# Nanobody side chains at a Roizmanbacteria endonuclease surface

This site on an endonuclease from Candidatus Roizmanbacteria mixes aromatic and aliphatic side chains with charged groups and exposed backbone. A binder must cover the nonpolar surface while leaving polar atoms a partner or access to water.

Target sequence: MHYFYILRCSGNSLYCGQTTSIGRRIKEHNEDPKKSARYTWGRRPVRLVYFEEYKTLSDVLKRELEVKSWTKKKKELLVESWKAGKK

Starting nanobody (VHH): QVQLQESGGGLVQAGGSLRLSCAASGSTSSINYMGWYRQAPGKEREFVAGILSDGFTFYADSVKGRFTISRDNDTVYLQMNSLKPEDTAVYYCAAILSGMVGTPGGLFYWGQGTQVTVSS

Modelled complex:
């Protein structure tokens, strides 16, 4: 399975990514300077605030590109819907 | 189709502990995520703790270090320690199934809730 995810960074910014393992990837962002992203390394600690599951790499990459192009406000609406468990 | 049944709520004194359980039935092999949410009177429902199918756990800041989510097969638990009056709420179990591809904010399946009341 492939995951699209959003992290809350220090300073309240958001980071979008994709992975096959959310737990491993969040640990890498917080603890491994070689495997982290430049953006998240400087804004640790980061925490999971949203995710979606996809069966294929192609589908998760499409979603990642789509959401990365959004404004912060639009990303925040997505995060808030997940935190509330909104249908 | 998944049905969720919470149990373990009740009245407890501040500083005490409770353990909530959520039993899932139905198409449970497809569960990707299970979590606990709570709603206090007059407030919006809020996230408490979540566990992914790979065992990764994550928590709201307000409960981190006091609450522990765990999973044993199709049952998810919330161990709540050092309870405070502000933890008083109806606690809901939630699940998201695998194959809910492209559903932003998730199609959550919900339990009916269990009341937790923490007296001072």
């Amino acid at each position: 399975m492939h995951y699209f995810y959003i992290l809350r960074c220090s300073g309240n910014s958001l980071y979008c990514g994709q992975t096959t393992s959310i737990g491993r990837r969040i640990k890498e962002h917080n603890e491994d300077p070689k495997k982290s992203a430049r953006y998240t390394w400087g804004r640790r600690p980061v925490r999971l605030v949203y995710f979606e599951e996809y069966k294929t790499l192609s589908d998760v990459l499409k979603r990642e590109l789509e959401v990365k192009s959004w404004t912060k406000k639009k990303k925040e609406l997505l995060v808030e819907s997940w935190k509330a468990g909104k249908k | 189709q998944v049905q969720l049944q919470e149990s373990g709520g009740g009245l407890v004194q501040a500083g005490g502990s409770l353990r909530l359980s959520c039993a899932a039935s139905g198409s449970t092999s497809s569960i990707n995520y299970m979590g606990w949410y709570r709603q206090a009177p007059g407030k919006e429902r809020e996230f408490v703790a979540g566990i992914l199918s790979d065992g990764f756990t994550f928590y709201a800041d307000s409960v981190k270090g006091r609450f522990t989510i765990s999973r044993d097969n199709d049952t998810v638990y919330l161990q709540m320690n050092s309870l405070k009056p502000e933890d008083t709420a109806v606690y809901y179990c939630a699940a998201i199934l695998s194959g809910m591809v492209g559903t932003p904010g998730g199609l959550f399946y919900w339990g009916q809730g269990t009341q937790v009341t923490v007296s001072s």

All structures here are generated by a model, and all effects on binding are predicted from them, not measured. Numbering is sequential along each chain and follows no antibody scheme. Each design is built from and compared with the current lead, initially the starting nanobody.

## CDR3 and the CDR2 contact patch

The first design makes the change L107->P in CDR3, where the leucine has no consistent target contact. It is computed to be favorable and becomes the current lead. The proline also lacks a stable partner, but binder P104 now rests on target E52, so a stiffer loop may be positioning nearby residues.

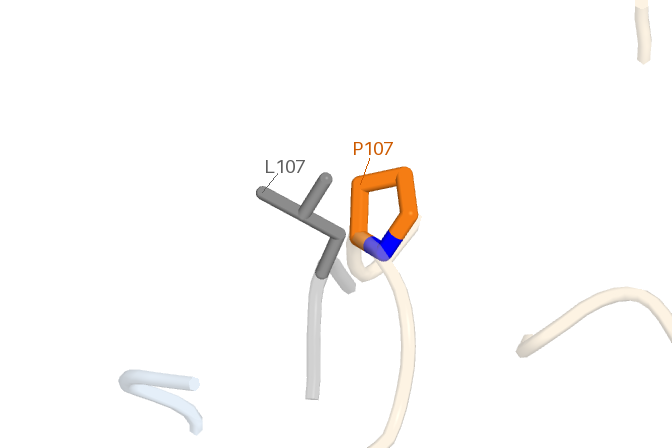
L107->P, with no target residue near enough to draw; close-ups show old side chains in gray, new ones in orange and target residues in blue. Here and below, any dashes link polar atoms that lie close in one sampled model; some don't hold up in repeat predictions, and the text doesn't count them.

F56->I/G106->R replaces a CDR2 ring lying against target I22, G23, I26 and L48, and a glycine that grazes target K87. The pair is expected to reduce affinity sharply and is dropped. No reliable binding geometry emerges. Either lost ring coverage or crowding by arginine could be responsible.

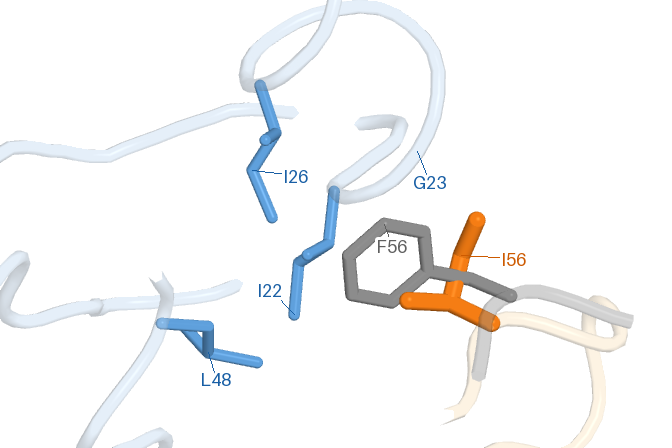
F56->I beside target I22, G23, I26 and L48.

In L52->V/S98->N, the original leucine contacts target I22 and F51, and the serine hydrogen-bonds to target E53. The design is computed to be strongly unfavorable, so the current lead stands. Its placement on the target is uncertain. Valine may be too short for the nonpolar patch, but its effect cannot be separated from that of asparagine.

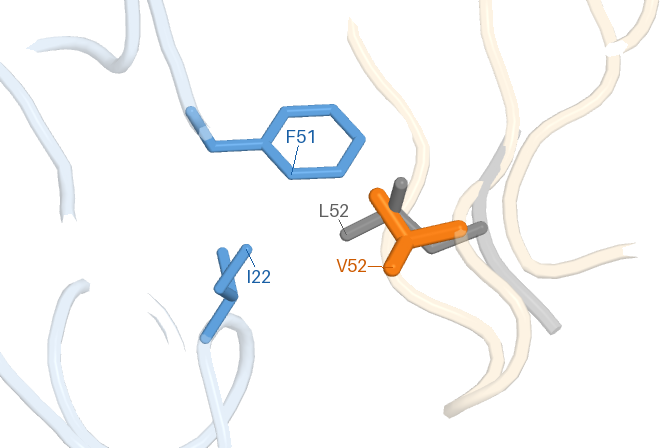
L52->V with target I22 and F51.

## Around target F51, W82 and the C-terminal tail

Y33->F/S98->R alters a CDR1 tyrosine seated on target F51 and W82, along with the serine bonded to target E53. This design is expected to enhance affinity greatly, and both changes are carried forward. Binder F33 keeps both aromatic partners, while R98 lies against target M1 and forms a salt bridge with target E53. Binder Y37 gains a hydrogen bond to the backbone of target W82. Removing a hydroxyl from nonpolar surroundings and pairing opposite charges are both plausible contributions.

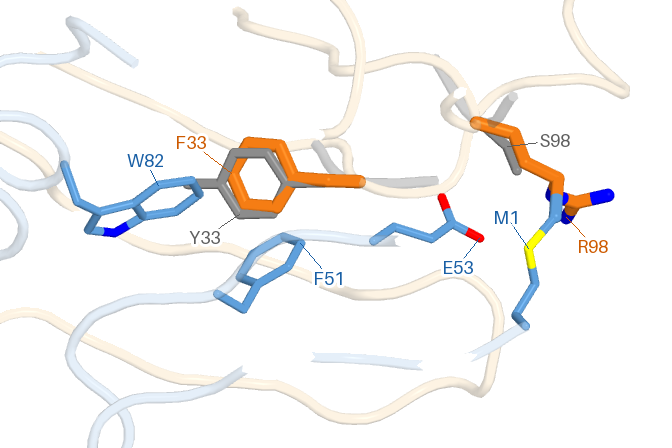
Y33->F/S98->R among target M1, F51, E53 and W82.

G106->I/F108->S acts on the glycine near target K87 and a ring covering target W82, G85 and K87. The result is computed to be unfavorable and is not kept. Binder I106 reaches target W82, G85, K86 and K87, and the backbone of binder G105 gains hydrogen bonds, but S108 has no lasting partner. Binder I96 and P104 also leave target W82 and E52, respectively, suggesting a loop rearrangement that costs more than it returns.

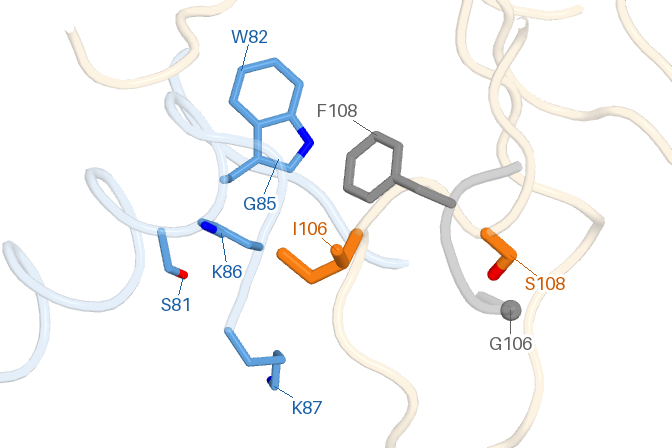
G106->I/F108->S near target W82, G85, K86 and K87, with the old binder overlaid on the new pose.

F58->Q/F108->Q exchanges two rings for amides: binder F58 touches target L48 and W82, and F108 touches target W82, G85 and K87. Affinity is expected to fall steeply, and the design is set aside. Binder Q58 stays against target L48 and hydrogen-bonds to its backbone, while Q108 only skims target K87. Neither covers target W82, and the new polar bonds probably cannot repay that loss.

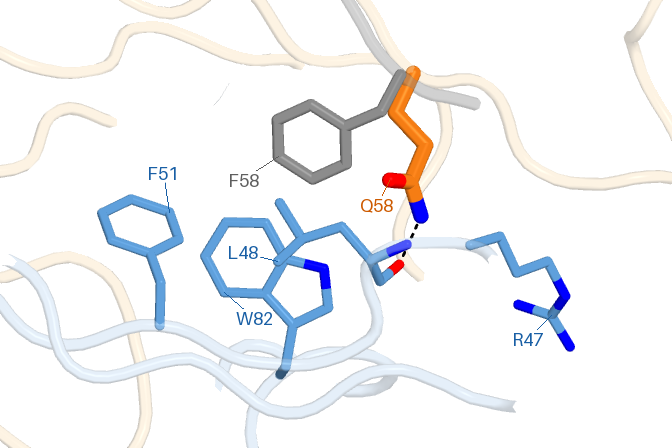
F58->Q with target R47, L48, F51 and W82.

F33->W enlarges the binder ring that sits on target F51 and W82. This single change is computed to be highly unfavorable, so phenylalanine stays. Tryptophan has the same partners, leaving the result unexplained by contacts, although its bulk may fit poorly.

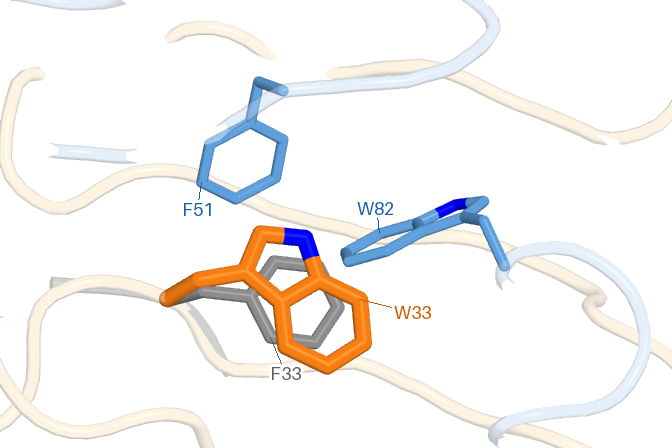
F33->W against target F51 and W82.

V101->T/F108->D changes a valine touching target K55 and T56, and the ring over target W82, G85 and K87. The pair is expected to enhance affinity and becomes the current lead. Binder T101 now meets target Y54, and D108 forms a salt bridge with target K87. The backbones of binder G105 and G106 hydrogen-bond to target Y50 and K87, respectively, and binder P107 settles on target G85. This reseating of CDR3 may outweigh the packing lost at binder F47, R98 and P104, though neither change can be credited alone.

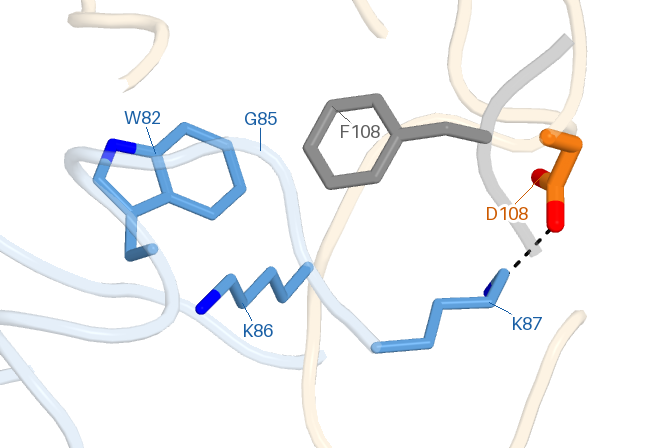
F108->D near target W82, G85, K86 and K87.

## The CDR3 rim and CDR1

M100->P/P104->V replaces residues in only glancing contact, the methionine with target E53 and the proline with target Y50, E52, L78 and K87. Predicted affinity is essentially unchanged, and the current lead is retained. Binder V104 packs against target E52, and P100 brushes target K55. Contacts form and break elsewhere in the loop, apparently balancing out.

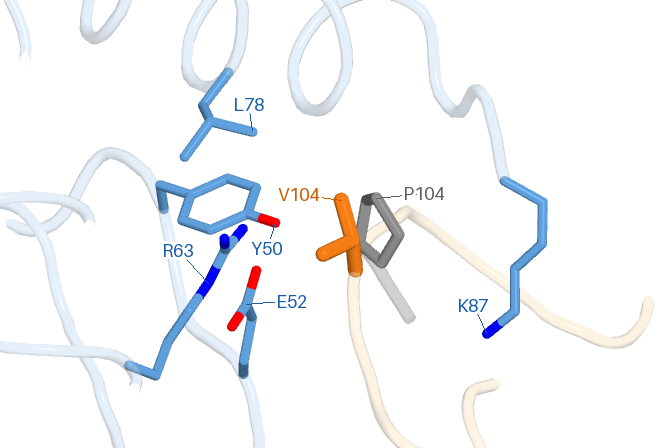
P104->V with target Y50, E52, R63, L78 and K87.

F33->H puts a smaller, polar ring where phenylalanine meets target F51 and W82. It is expected to reduce affinity severely and is not adopted. Histidine keeps target F51 but loses W82, and neighboring binder N32 separates from target Y3. Taken with tyrosine and tryptophan, this suggests a space suited to a nonpolar ring of phenylalanine's size.

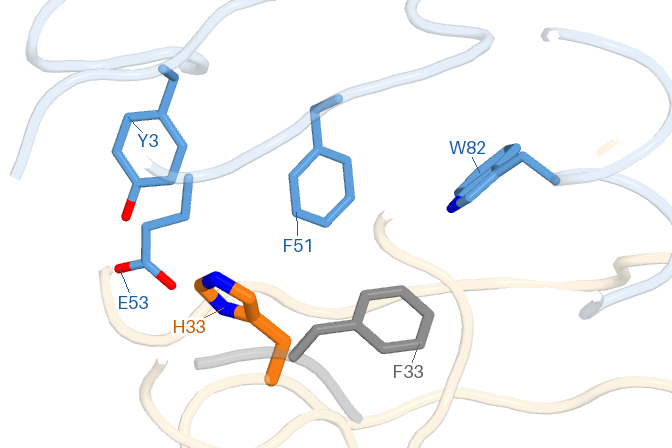
F33->H among target Y3, F51, E53 and W82.

T103->G/P107->E alters a threonine at the fringe of target E52 and K87, and the proline on target G85. The combination is computed to be very unfavorable and is discarded. The modelled complex is too uncertain to assign contacts. Both changes add backbone freedom, which might disorder CDR3.

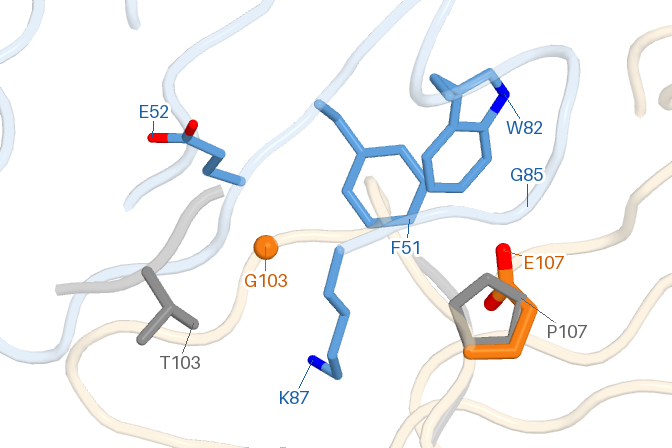
T103->G/P107->E overlaid on the earlier design's pose, near target F51, E52, W82, G85 and K87.

R98->S restores the starting serine in place of an arginine that now makes only marginal contact with target E53. The change is computed to be about neutral, and arginine remains in the current lead. Serine hydrogen-bonds to target E53, while binder F47 regains target W82 and binder T101 loses target Y54. Arginine thus seems dispensable here, hinting that Y33->F drove the earlier joint gain, although CDR3 has since changed.

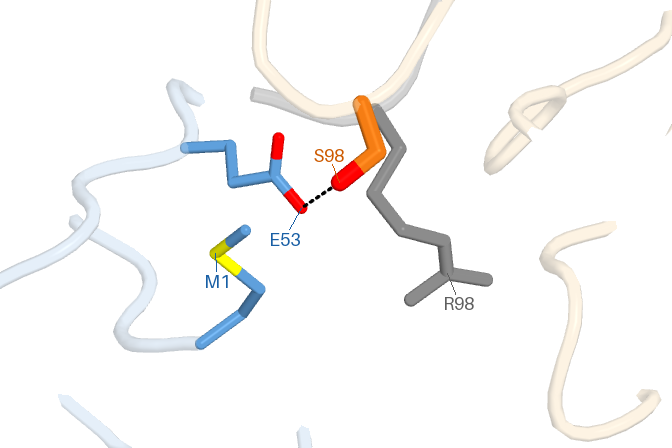
R98->S beside target M1 and E53.

D108->S replaces the aspartate that forms a salt bridge with target K87. Little difference in affinity is expected, and aspartate is retained. Serine scarcely reaches the lysine and binder G106 loses its bond to it, but binder T103 gains target E52 and R63, and binder F47 gains target W82. The salt bridge appears replaceable, perhaps because these contacts compensate.

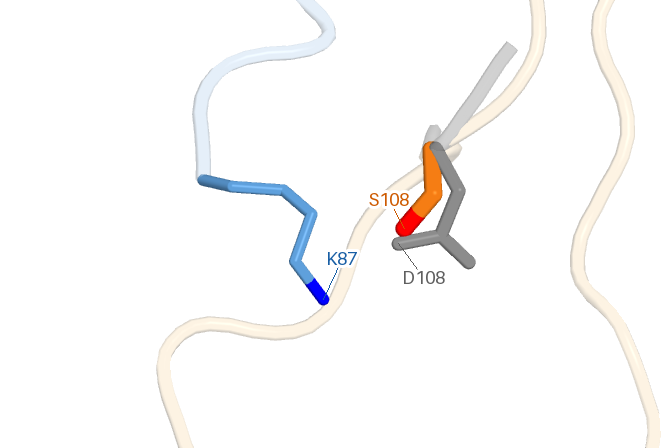
D108->S next to target K87.

## The nonpolar patch and target G85

F33->L/F56->H changes the binder ring on target F51 and W82 together with the one on target I22, G23, I26 and L48. A large reduction in affinity is expected, leaving the current lead in place. No dependable pose is obtained. Leucine lacks a flat face and histidine brings polarity to a hydrophobic patch, so either could contribute.

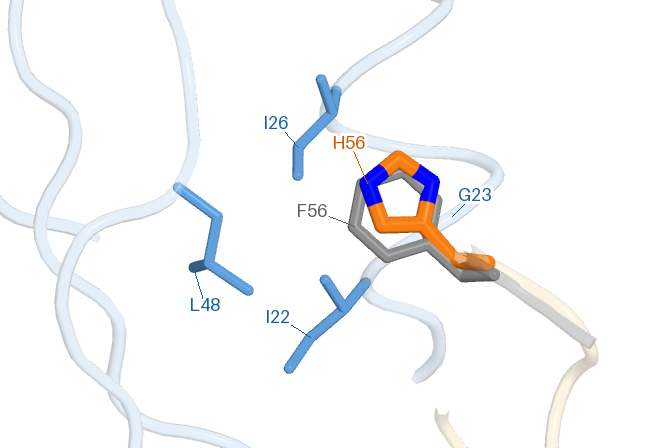
F56->H with target I22, G23, I26 and L48.

L52->W/F56->W enlarges the leucine contacting target I22 and F51, and the phenylalanine contacting target I22, G23, I26 and L48. The design is computed to be strongly unfavorable and goes no further. It cannot be placed on the target with confidence, possibly because two indole rings overfill the space around target I22.

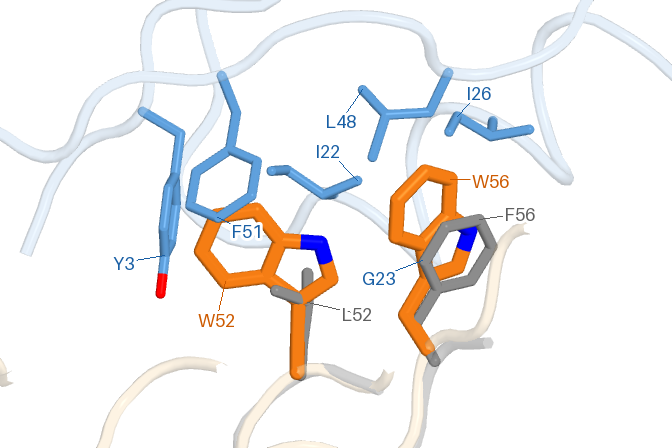
L52->W/F56->W overlaid on the earlier design's pose, with target Y3, I22, G23, I26, L48 and F51.

P107->S substitutes the proline resting on target G85. It is expected to reduce affinity greatly, so proline is kept. Serine hardly meets that glycine, and hydrogen bonds from binder R45 to target G85 and from binder G106 to target K87 disappear. Proline probably supplies both a nonpolar surface, which serine lacks, and a backbone restraint, which the original leucine also lacks.

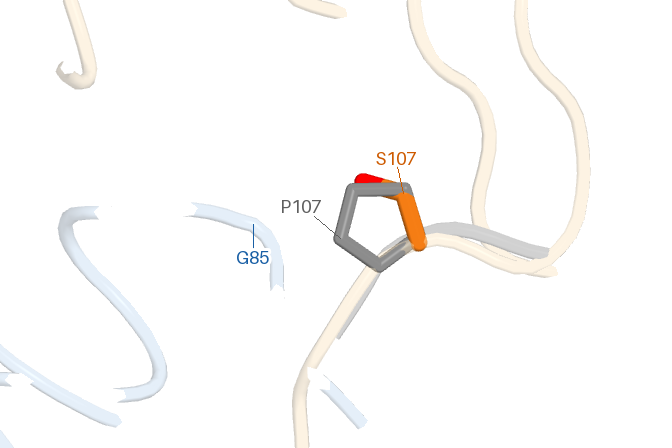
P107->S beside target G85.

## The whole interface

The best design overall carries Y33->F/S98->R/V101->T/L107->P/F108->D. It is computed to be far more favorable than the starting nanobody, and its interface is predicted with confidence.

Final sequence: QVQLQESGGGLVQAGGSLRLSCAASGSTSSINFMGWYRQAPGKEREFVAGILSDGFTFYADSVKGRFTISRDNDTVYLQMNSLKPEDTAVYYCAAILRGMTGTPGGPDYWGQGTQVTVSS

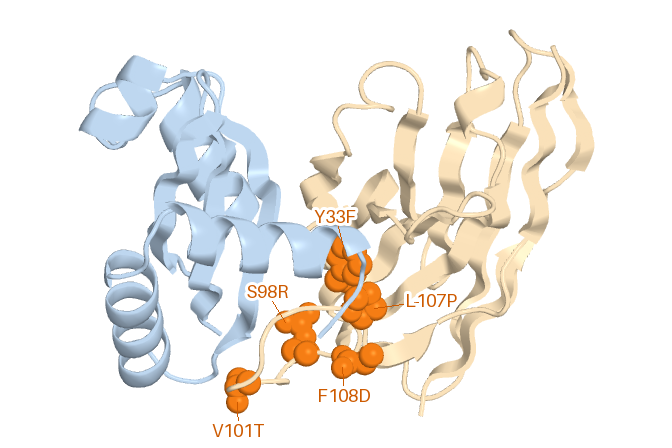
The final complex, with the target in pale blue, the binder in pale orange and side chains that differ from the start as orange spheres.

The predictions favor a closely fitted nonpolar center. The clearest preference is for phenylalanine at binder position 33, against target F51 and W82. Binder L52, F56 and F58 extend this surface across target I22, I26 and L48, although the evidence for keeping them comes only from paired changes. Binder framework residues Y37, R45 and F47 hydrogen-bond to the target backbone from W82 to G85, but their importance is untested.

In CDR3, the predictions favor proline at 107, with the neighboring glycines offering backbone hydrogen bonds to target Y50 and K87. The rim is more permissive: binder position 98 accepts arginine or serine, 108 accepts aspartate or serine, and 100 and 104 tolerate a joint change. A modelled salt bridge there need not improve predicted affinity. The changes to avoid are a larger or more polar ring at 33, serine at 107 and, less certainly, resized or polar side chains in the hydrophobic CDR2 patch.